# Substitutions in an antibody Fv against ribosomal protein eS27

The target is small ribosomal subunit protein eS27 from Methanopyrus kandleri.

Target sequence: MDEKRFLKRFTESDLVPQPRSRFLRVECVDCGNEQIIFGNASTEVKCHICGRTLAKPTGGKAKILTKIKEVLE

Starting Fv, each chain numbered sequentially: VH: EVQLVQSGAEVKKPGSSVKVSCKASGGSFSKSVISWVRQAPGQGLEWMGGISPSAGVTNYAQKFQGRVTITADESTSTAYMELSSLRSEDTAVYYCARFDFEGDELDTSWGQGTLVTVSS VL: NFMLTQPHSVSESPGKTVTISCTRSSGSIDSRPVYWYQQRPGSAPTTVIYRGDERPSGVPDRFSGSIDSSSNSASLTISGLKTEDEADYYCQSFGRGKDPIVFGGGTKLTVL

Predicted starting complex, target first:
């Protein structure tokens, strides 16, 4: 997997749209922790380090509240 | 309000292990991050590691990698920290702390601390 | 990684205002949130500020936090000092890599 370097700071407008049913590598907007989340998460997703909410479920495509570094396949 | 209650003080010999528990009551345990922080006598706070119980993900400070194991039991809302190969410099008060966000507001609490004394 | 440097001690009279500094050694203080903890003698820490300037529920508004980019530091300000504010205070921020959480060395506040 080629992990491209992304800008570390995004506005929420930079995060739309995302593919359904894909895994995303994200960077926590607060603490900078990188983790992989599911783009269609059915529950709230929290940062593993600081507890910041990174995604909220919407019944389909999750609302991503943080910086997407990479879409994984 | 969420309270964190830790297991009682322990006296240990060098080379042994200690396992400290941290039981949460009230609030959401599974969606929180539980951190473990220690404080040697007269010293400052030192992060040891943490766990996200719902994700089953642990993170360890480099200093403790290989000696510390952090686990959680969602059915009892209890986190555990086990420190092995104890040395006298591991004498400290060990705290658990819970961090959880509802929107942008932090819901946080700290356990009362557990004194672990390592004496030869 | 980085260090957070605090004064070892500060003191001030009741009713007055004190400021405790927290200087980051590398990387920008603005790049990651700063938390502040109060630890009264013989007690567990409690969180008094998160994200540089936010207060958890129940923390008096005389506690405030700020960030100064020019000195690469965060500050905890306590106004209207009370004797109950006598405690150790720690700042904490986040870094990259294997040690994502870093505490400052702590500041003993004496209220005389």
């Amino acid at each position: 997997m080629d992990e491209k370097r992304f800008l570390k700071r995004f506005t929420e407008s930079d995060l739309v749209p995302q593919p359904r049913s894909r895994f995303l590598r994200v960077e926590c907007v607060d603490c900078g922790n990188e983790q992989i989340i599911f783009g269609n998460a059915s529950t709230e997703v929290k940062c593993h380090i600081c507890g910041r909410t990174l995604a909220k479920p919407t019944g389909g495509k999750a609302k991503i509240l943080t910086k997407i570094k990479e879409v994984l396949e | 309000e969420v309270q964190l209650v830790q297991s009682g003080a322990e006296v240990k010999k060098p080379g042994s292990s200690v396992k400290v528990s941290c039981k949460a009551s009230g609030g959401s345990f599974s969606k929180s991050v539980i951190s473990w922080v220690r404080q040697a006598p007269g010293q400052g706070l030192e992060w040891m590691g943490g766990i996200s119980p719902s994700a089953g993900v642990t993170n360890y400070a480099q200093k403790f990698q290989g000696r510390v194991t952090i686990t959680a039991d969602e059915s009892t809302s209890t986190a555990y920290m086990e420190l092995s190969s104890l040395r006298s410099e591991d004498t400290a008060v060990y705290y658990c702390a819970r961090f959880d966000f509802e929107g942008d507001e932090l819901d946080t609490s700290w356990g009362q601390g557990t004194l672990v004394t390592v004496s030869s | 990684n980085f260090m957070l440097t605090q004064p070892h001690s500060v003191s001030e009279s009741p009713g007055k205002t004190v400021t405790i500094s927290c200087t980051r050694s590398s990387g920008s203080i603005d790049s990651r949130p700063v938390y502040w903890y109060q630890q009264r003698p013989g007690s567990a820490p409690t969180t008094v500020i998160y994200r540089g300037d936010e207060r958890p529920s129940g923390v008096p508004d005389r506690f405030s936090g700020s960030i100064d980019s020019s000195s690469n530091s965060a500050s905890l300000t306590i106004s209207g000092l009370k004797t109950e504010d006598e405690a150790d205070y720690y700042c904490q921020s986040f870094g990259r890599g294997k040690d994502p959480i870093v505490f400052g060395g702590g500041t003993k506040l004496t209220v005389l």

All structures and binding changes here are computed predictions, not experimental observations.

## Trial 1: VL R96K + VL I101V

VL R96 has no steady target contact, while VL I101 rests against target I49. In this variant, predicted recognition is intact. The lysine grazes target E27, G32 and E34, and the shorter valine only brushes I49, perhaps too little change to matter. The starting Fv remains the working design.

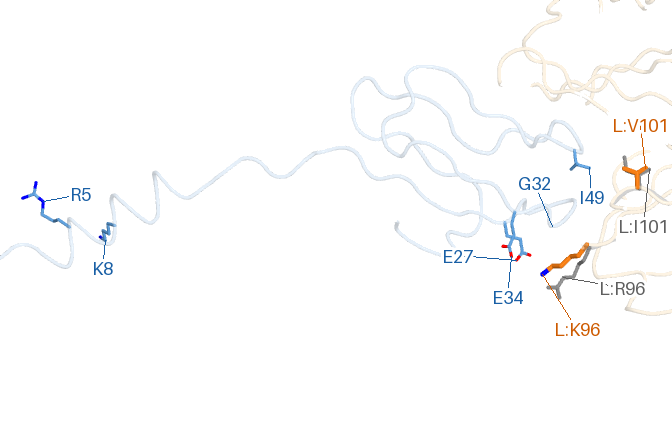
VL R96K + VL I101V near target E27, E34 and I49, with old side chains gray, new ones orange and target residues blue. These views use one predicted model apiece and draw its polar contacts as dashes; the text follows the consensus of the predictions, so the two can differ.

## Trial 2: VH F101Y + VL R96K

VH F101 lies against target G51 and R52, its backbone hydrogen-bonding to K46; VL R96 lacks a steady partner. Following these substitutions, the modelled complex is more stable, and both are kept. Tyrosine repeats the old contacts, lysine skims target E27 and G32, and VL R32 gains a salt bridge to target E27. That bridge also appears in trial 1, so the contacts leave the gain unexplained.

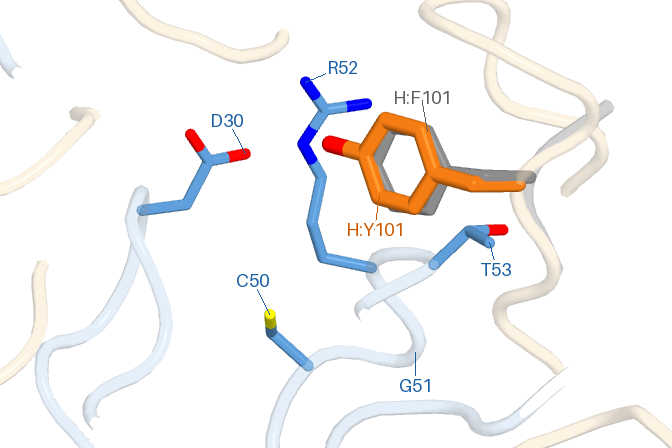
VH F101Y near target G51 and R52, with the old binder overlaid on the new pose.

## Trial 3: VH S52Y + VH A55S

VH S52 sits against target H48, which VH A55 scarcely reaches. This variant is predicted to be a better binder and becomes the working design. Tyrosine covers target K46 and H48 and hydrogen-bonds to the K46 backbone, while serine hydrogen-bonds to H48. Fuller engagement of the histidine plausibly helps, though neither substitution can take sole credit.

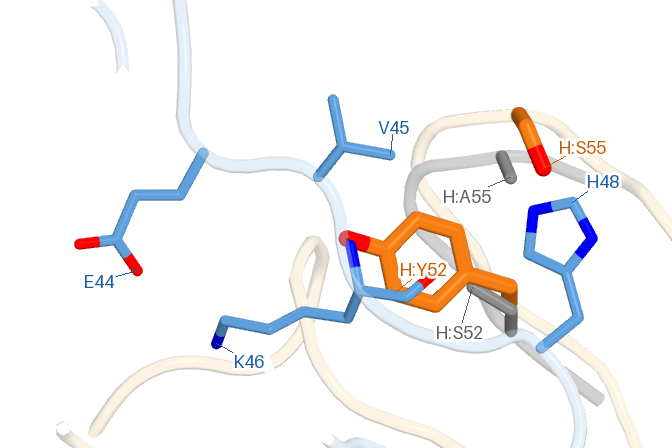
VH S52Y + VH A55S beside target K46 and H48.

## Trial 4: VL R32S + VL P33H

VL R32 contacts target C31 and G32, hydrogen-bonding to the C31 backbone, and VL P33 touches target D30. One would expect this variant to bind just as tightly as the working design. The pose changes: serine grazes target D2, and histidine hydrogen-bonds to D2 and E3. These contacts may offset those lost. Neither substitution is kept.

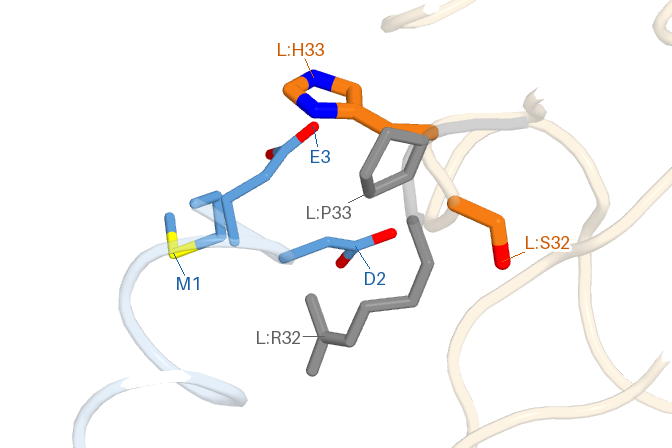
VL R32S + VL P33H near target M1, D2 and E3, with the old binder overlaid on the new pose.

## Trial 5: VH K31T + VL P33A

VH K31 hydrogen-bonds to target T43, E44 and K46; VL P33 rests on target D30. With these substitutions, predicted binding improves, and both carry forward. Threonine retains only the backbone bond to target K46, while alanine adds a backbone-to-backbone hydrogen bond with D30. Proline lacks an amide hydrogen, so replacing it may enable that bond, although the threonine could also contribute.

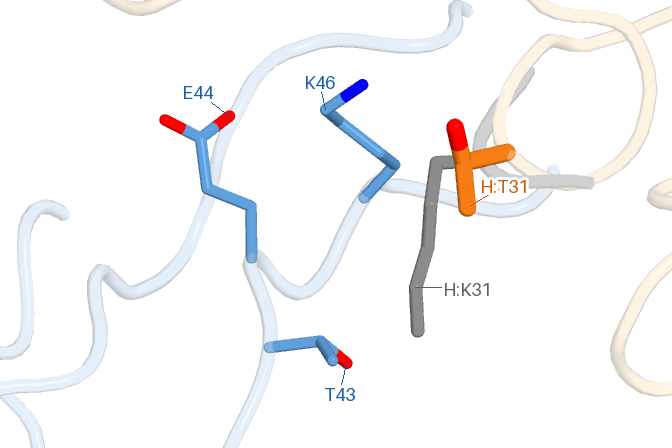
VH K31T beside target T43, E44 and K46.

## Trial 6: VH V33I + VH S55L

VH V33 nestles against target H48, I49 and G51, and VH S55 hydrogen-bonds to target H48. If both are replaced, the predicted verdict is no change. Isoleucine keeps valine's partners, but leucine cannot supply serine's hydrogen bond. A new bond from VH N59 to the target H48 backbone may compensate. The working design stands.

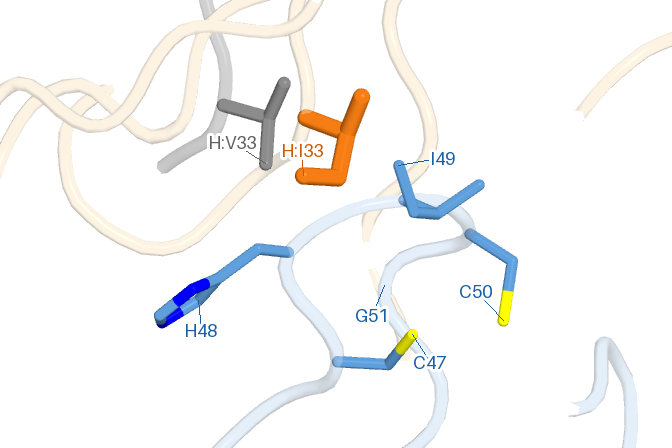
VH V33I beside target H48, I49 and G51.

## Trial 7: VH Y52T + VH D104G

VH Y52 covers target K46 and H48, and VH D104 forms a salt bridge with target R52. In this variant, predicted recognition is poorer, so the pair is dropped. Threonine hydrogen-bonds to target H48 but leaves K46, and glycine hardly reaches R52. Backbone bonds from VH T31 and VH G103 also vanish. Trial 6 loses the same salt bridge harmlessly, so the combined losses or a floppier loop are likelier causes.

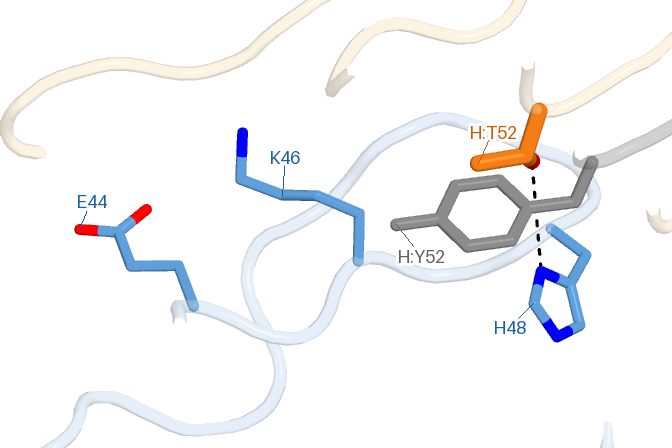
VH Y52T near target E44, K46 and H48.

## Trial 8: VH Y52S + VL I101V

VH Y52 lies against target K46 and H48, and VL I101 against target I49. Following these substitutions, the modelled complex is equally stable. The smaller side chains merely brush target H48 and I49, respectively, suggesting that bulk is dispensable at both positions. Neither is adopted.

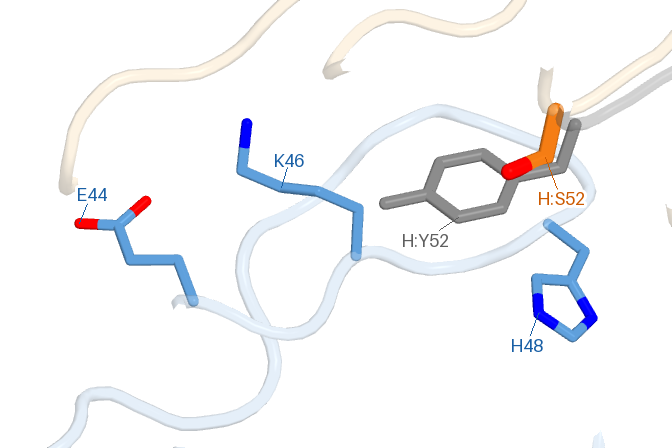
VH Y52S near target E44, K46 and H48.

## Trial 9: VL R32N + VL A33N

VL R32 and VL A33 hydrogen-bond to the target backbone at C31 and D30, respectively. This variant is predicted to be a far worse binder and is discarded. In an altered pose, the asparagines meet target M1, D2 and E3. Trial 4 shifts similarly without penalty, so these residues may simply compensate less well.

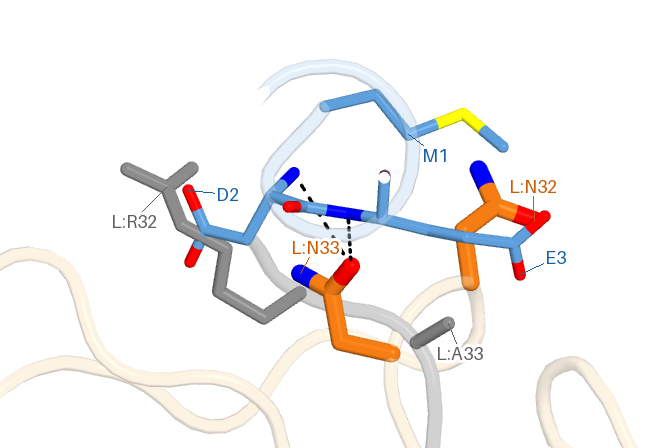
VL R32N + VL A33N near target M1, D2 and E3, with the old binder overlaid on the new pose.

## Trial 10: VL F94Y + VL I101F

VL F94 presses against target C31, I49 and C50, and VL I101 also meets I49. One would expect this variant to bind as tightly as the working design. Tyrosine keeps the ring's partners, while the new phenylalanine finds no lasting contact. An aromatic ring at VL 94 may cover this hydrophobic patch well enough. The working design is unchanged.

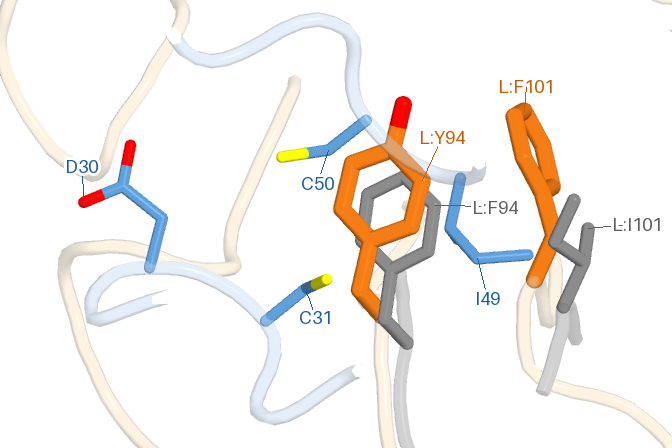
VL F94Y + VL I101F beside target C31, I49 and C50.

## Trial 11: VH F99I + VH G103Y

VH F99 skims target C50 and G51, and the VH G103 backbone hydrogen-bonds to target R52 and T53. With these substitutions, computed binding holds steady. Isoleucine remains peripheral, while tyrosine reaches target E3, F6, K56 and L65. Losses elsewhere, including the VH T31 backbone bond, may cancel the added contact. Neither substitution carries forward.

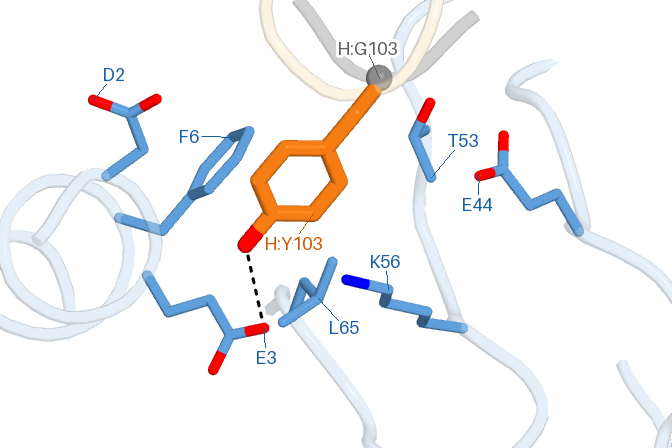
VH G103Y among target E3, F6, T53, K56 and L65.

## Trial 12: VL F94L + VL I101Y

VL F94 spans target C31, I49 and C50, sharing I49 with VL I101. If these substitutions are introduced, the predicted verdict is impairment. Leucine loses target I49, tyrosine hydrogen-bonds to the I49 backbone, and VH V33 slips off target H48 and I49. A polar bond probably cannot replace that hydrophobic packing. The pair is set aside.

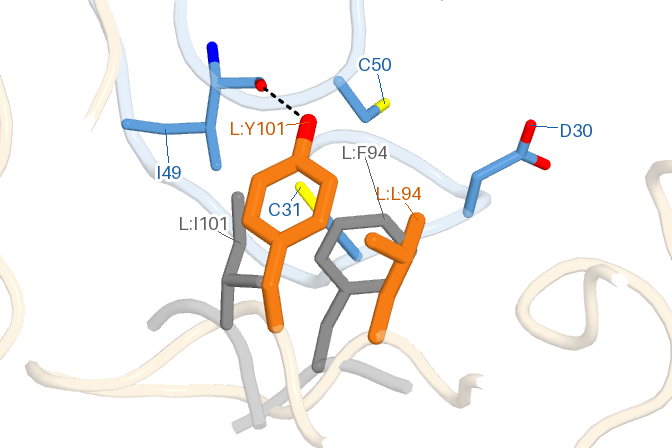
VL F94L + VL I101Y beside target C31, I49 and C50.

## Trial 13: VH N59V + VL A33R

VH N59 touches target I49, and VL A33 pairs backbones with target D30. In this variant, modelled recognition is poorer, and neither substitution is kept. Valine still touches target I49. Arginine bonds to the target D30 backbone and settles against C31, which VL R32 releases, suggesting that the long side chain displaces its neighbor.

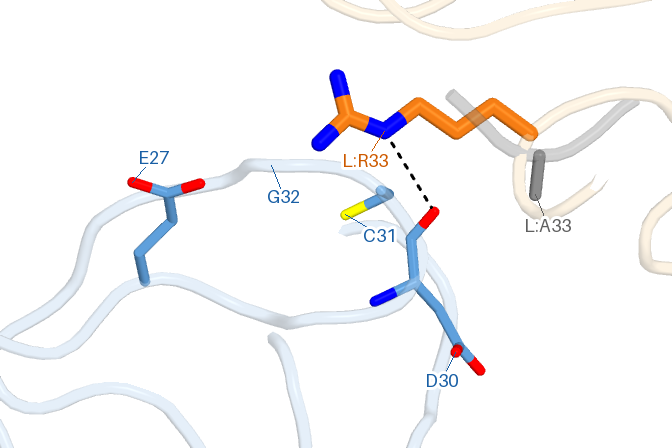
VL A33R near target D30, C31 and G32, with the old binder overlaid on the new pose.

## Trial 14: VH Y52S + VH S55A

VH Y52 covers target K46 and H48, and VH S55 hydrogen-bonds to that histidine. Following this double reversion, the modelled complex is probably less stable. Both small residues touch target H48 without hydrogen-bonding to it. Trials 6 and 8 each tolerate a change at one of these positions, so either the tyrosine or the serine may suffice. The working design keeps both.

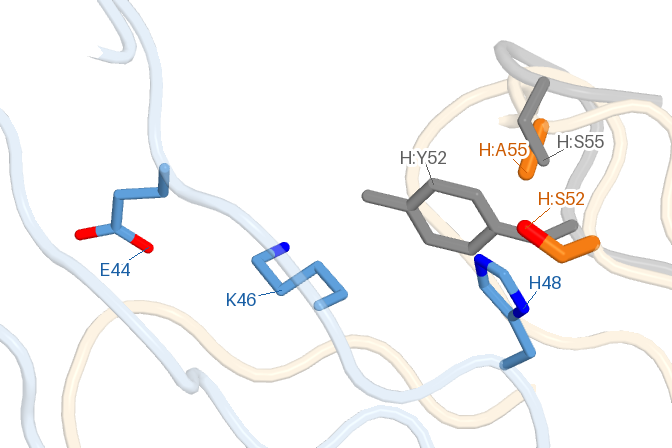
VH Y52S + VH S55A near target K46 and H48.

## Trial 15: VL A33L + VL K96Y

VL A33 bonds to target D30, and in the working design VL K96 forms salt bridges with target E27 and E34. This variant is predicted to be a much worse binder and is dropped. No reliable structure emerges, so explanations are tentative: leucine may crowd target D30, and tyrosine removes a charge suited to the glutamates.

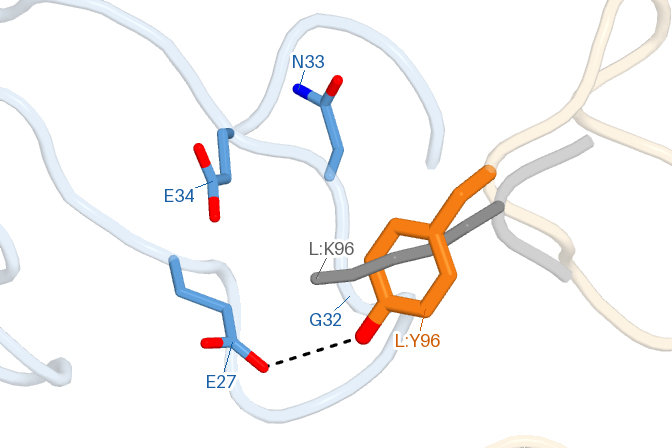
VL K96Y near target E27, G32 and E34.

## Trial 16: VH Y52S + VH Y101F

VH Y52 contacts target K46 and H48, while VH Y101 lies on target G51 and R52, its backbone bonding to K46. One would expect this variant to bind just as tightly as the working design. Serine still touches target H48, and phenylalanine keeps its predecessor's contacts while adding a backbone bond to T53. The VH Y101 hydroxyl therefore seems dispensable. The working design stands.

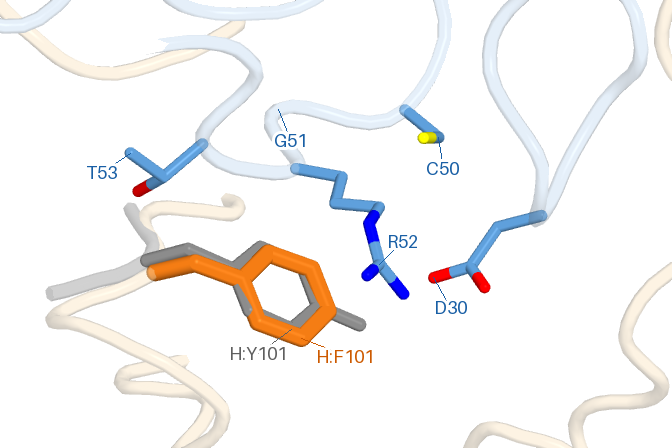
VH Y101F beside target G51, R52 and T53.

## The resulting design: VH K31T + S52Y + A55S + F101Y and VL P33A + R96K

The best design comes from trial 5. It is predicted to bind far better than the starting Fv, with moderate confidence in the modelled interface.

Final sequence: VH: EVQLVQSGAEVKKPGSSVKVSCKASGGSFSTSVISWVRQAPGQGLEWMGGIYPSSGVTNYAQKFQGRVTITADESTSTAYMELSSLRSEDTAVYYCARFDYEGDELDTSWGQGTLVTVSS VL: NFMLTQPHSVSESPGKTVTISCTRSSGSIDSRAVYWYQQRPGSAPTTVIYRGDERPSGVPDRFSGSIDSSSNSASLTISGLKTEDEADYYCQSFGKGKDPIVFGGGTKLTVL

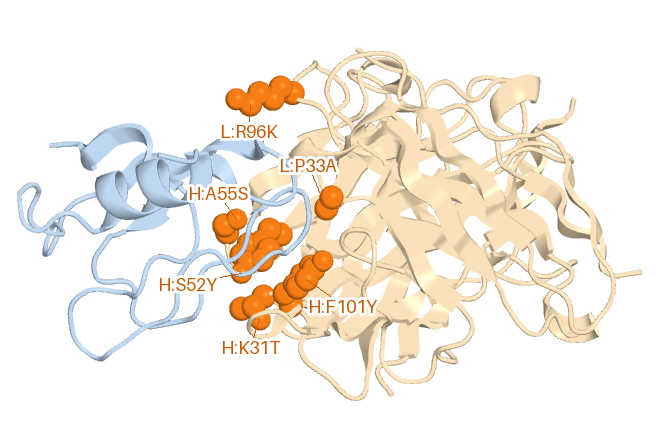
The whole final complex, with the target pale blue, the binder pale orange and side chains that differ from the start as orange spheres.

## What this target wants from a binder

The predictions favor nonpolar packing around target H48, I49, C50 and G51, with valine or isoleucine at VH 33 and an aromatic ring at VL 94. Target H48 appears to want tyrosine at VH 52 or serine at VH 55. Either phenylalanine or tyrosine at VH 101 suits target G51 and R52.

At target D30 and C31, the favored arrangement is backbone hydrogen bonding from VL R32 and a small VL A33. Complementary charges surround these contacts: VH D100 and VH D104 face target K46 and R52, VL R51 faces target D30, and VL K96 faces target E27 and E34. Not every salt bridge appears essential.

The predictions disfavor pairs that put asparagine, arginine or leucine at VL 33, strip packing from target I49, or shrink VH Y52 together with VH D104 or, probably, VH S55. Because the substitutions come in pairs, these cautions apply most firmly to the combinations tried.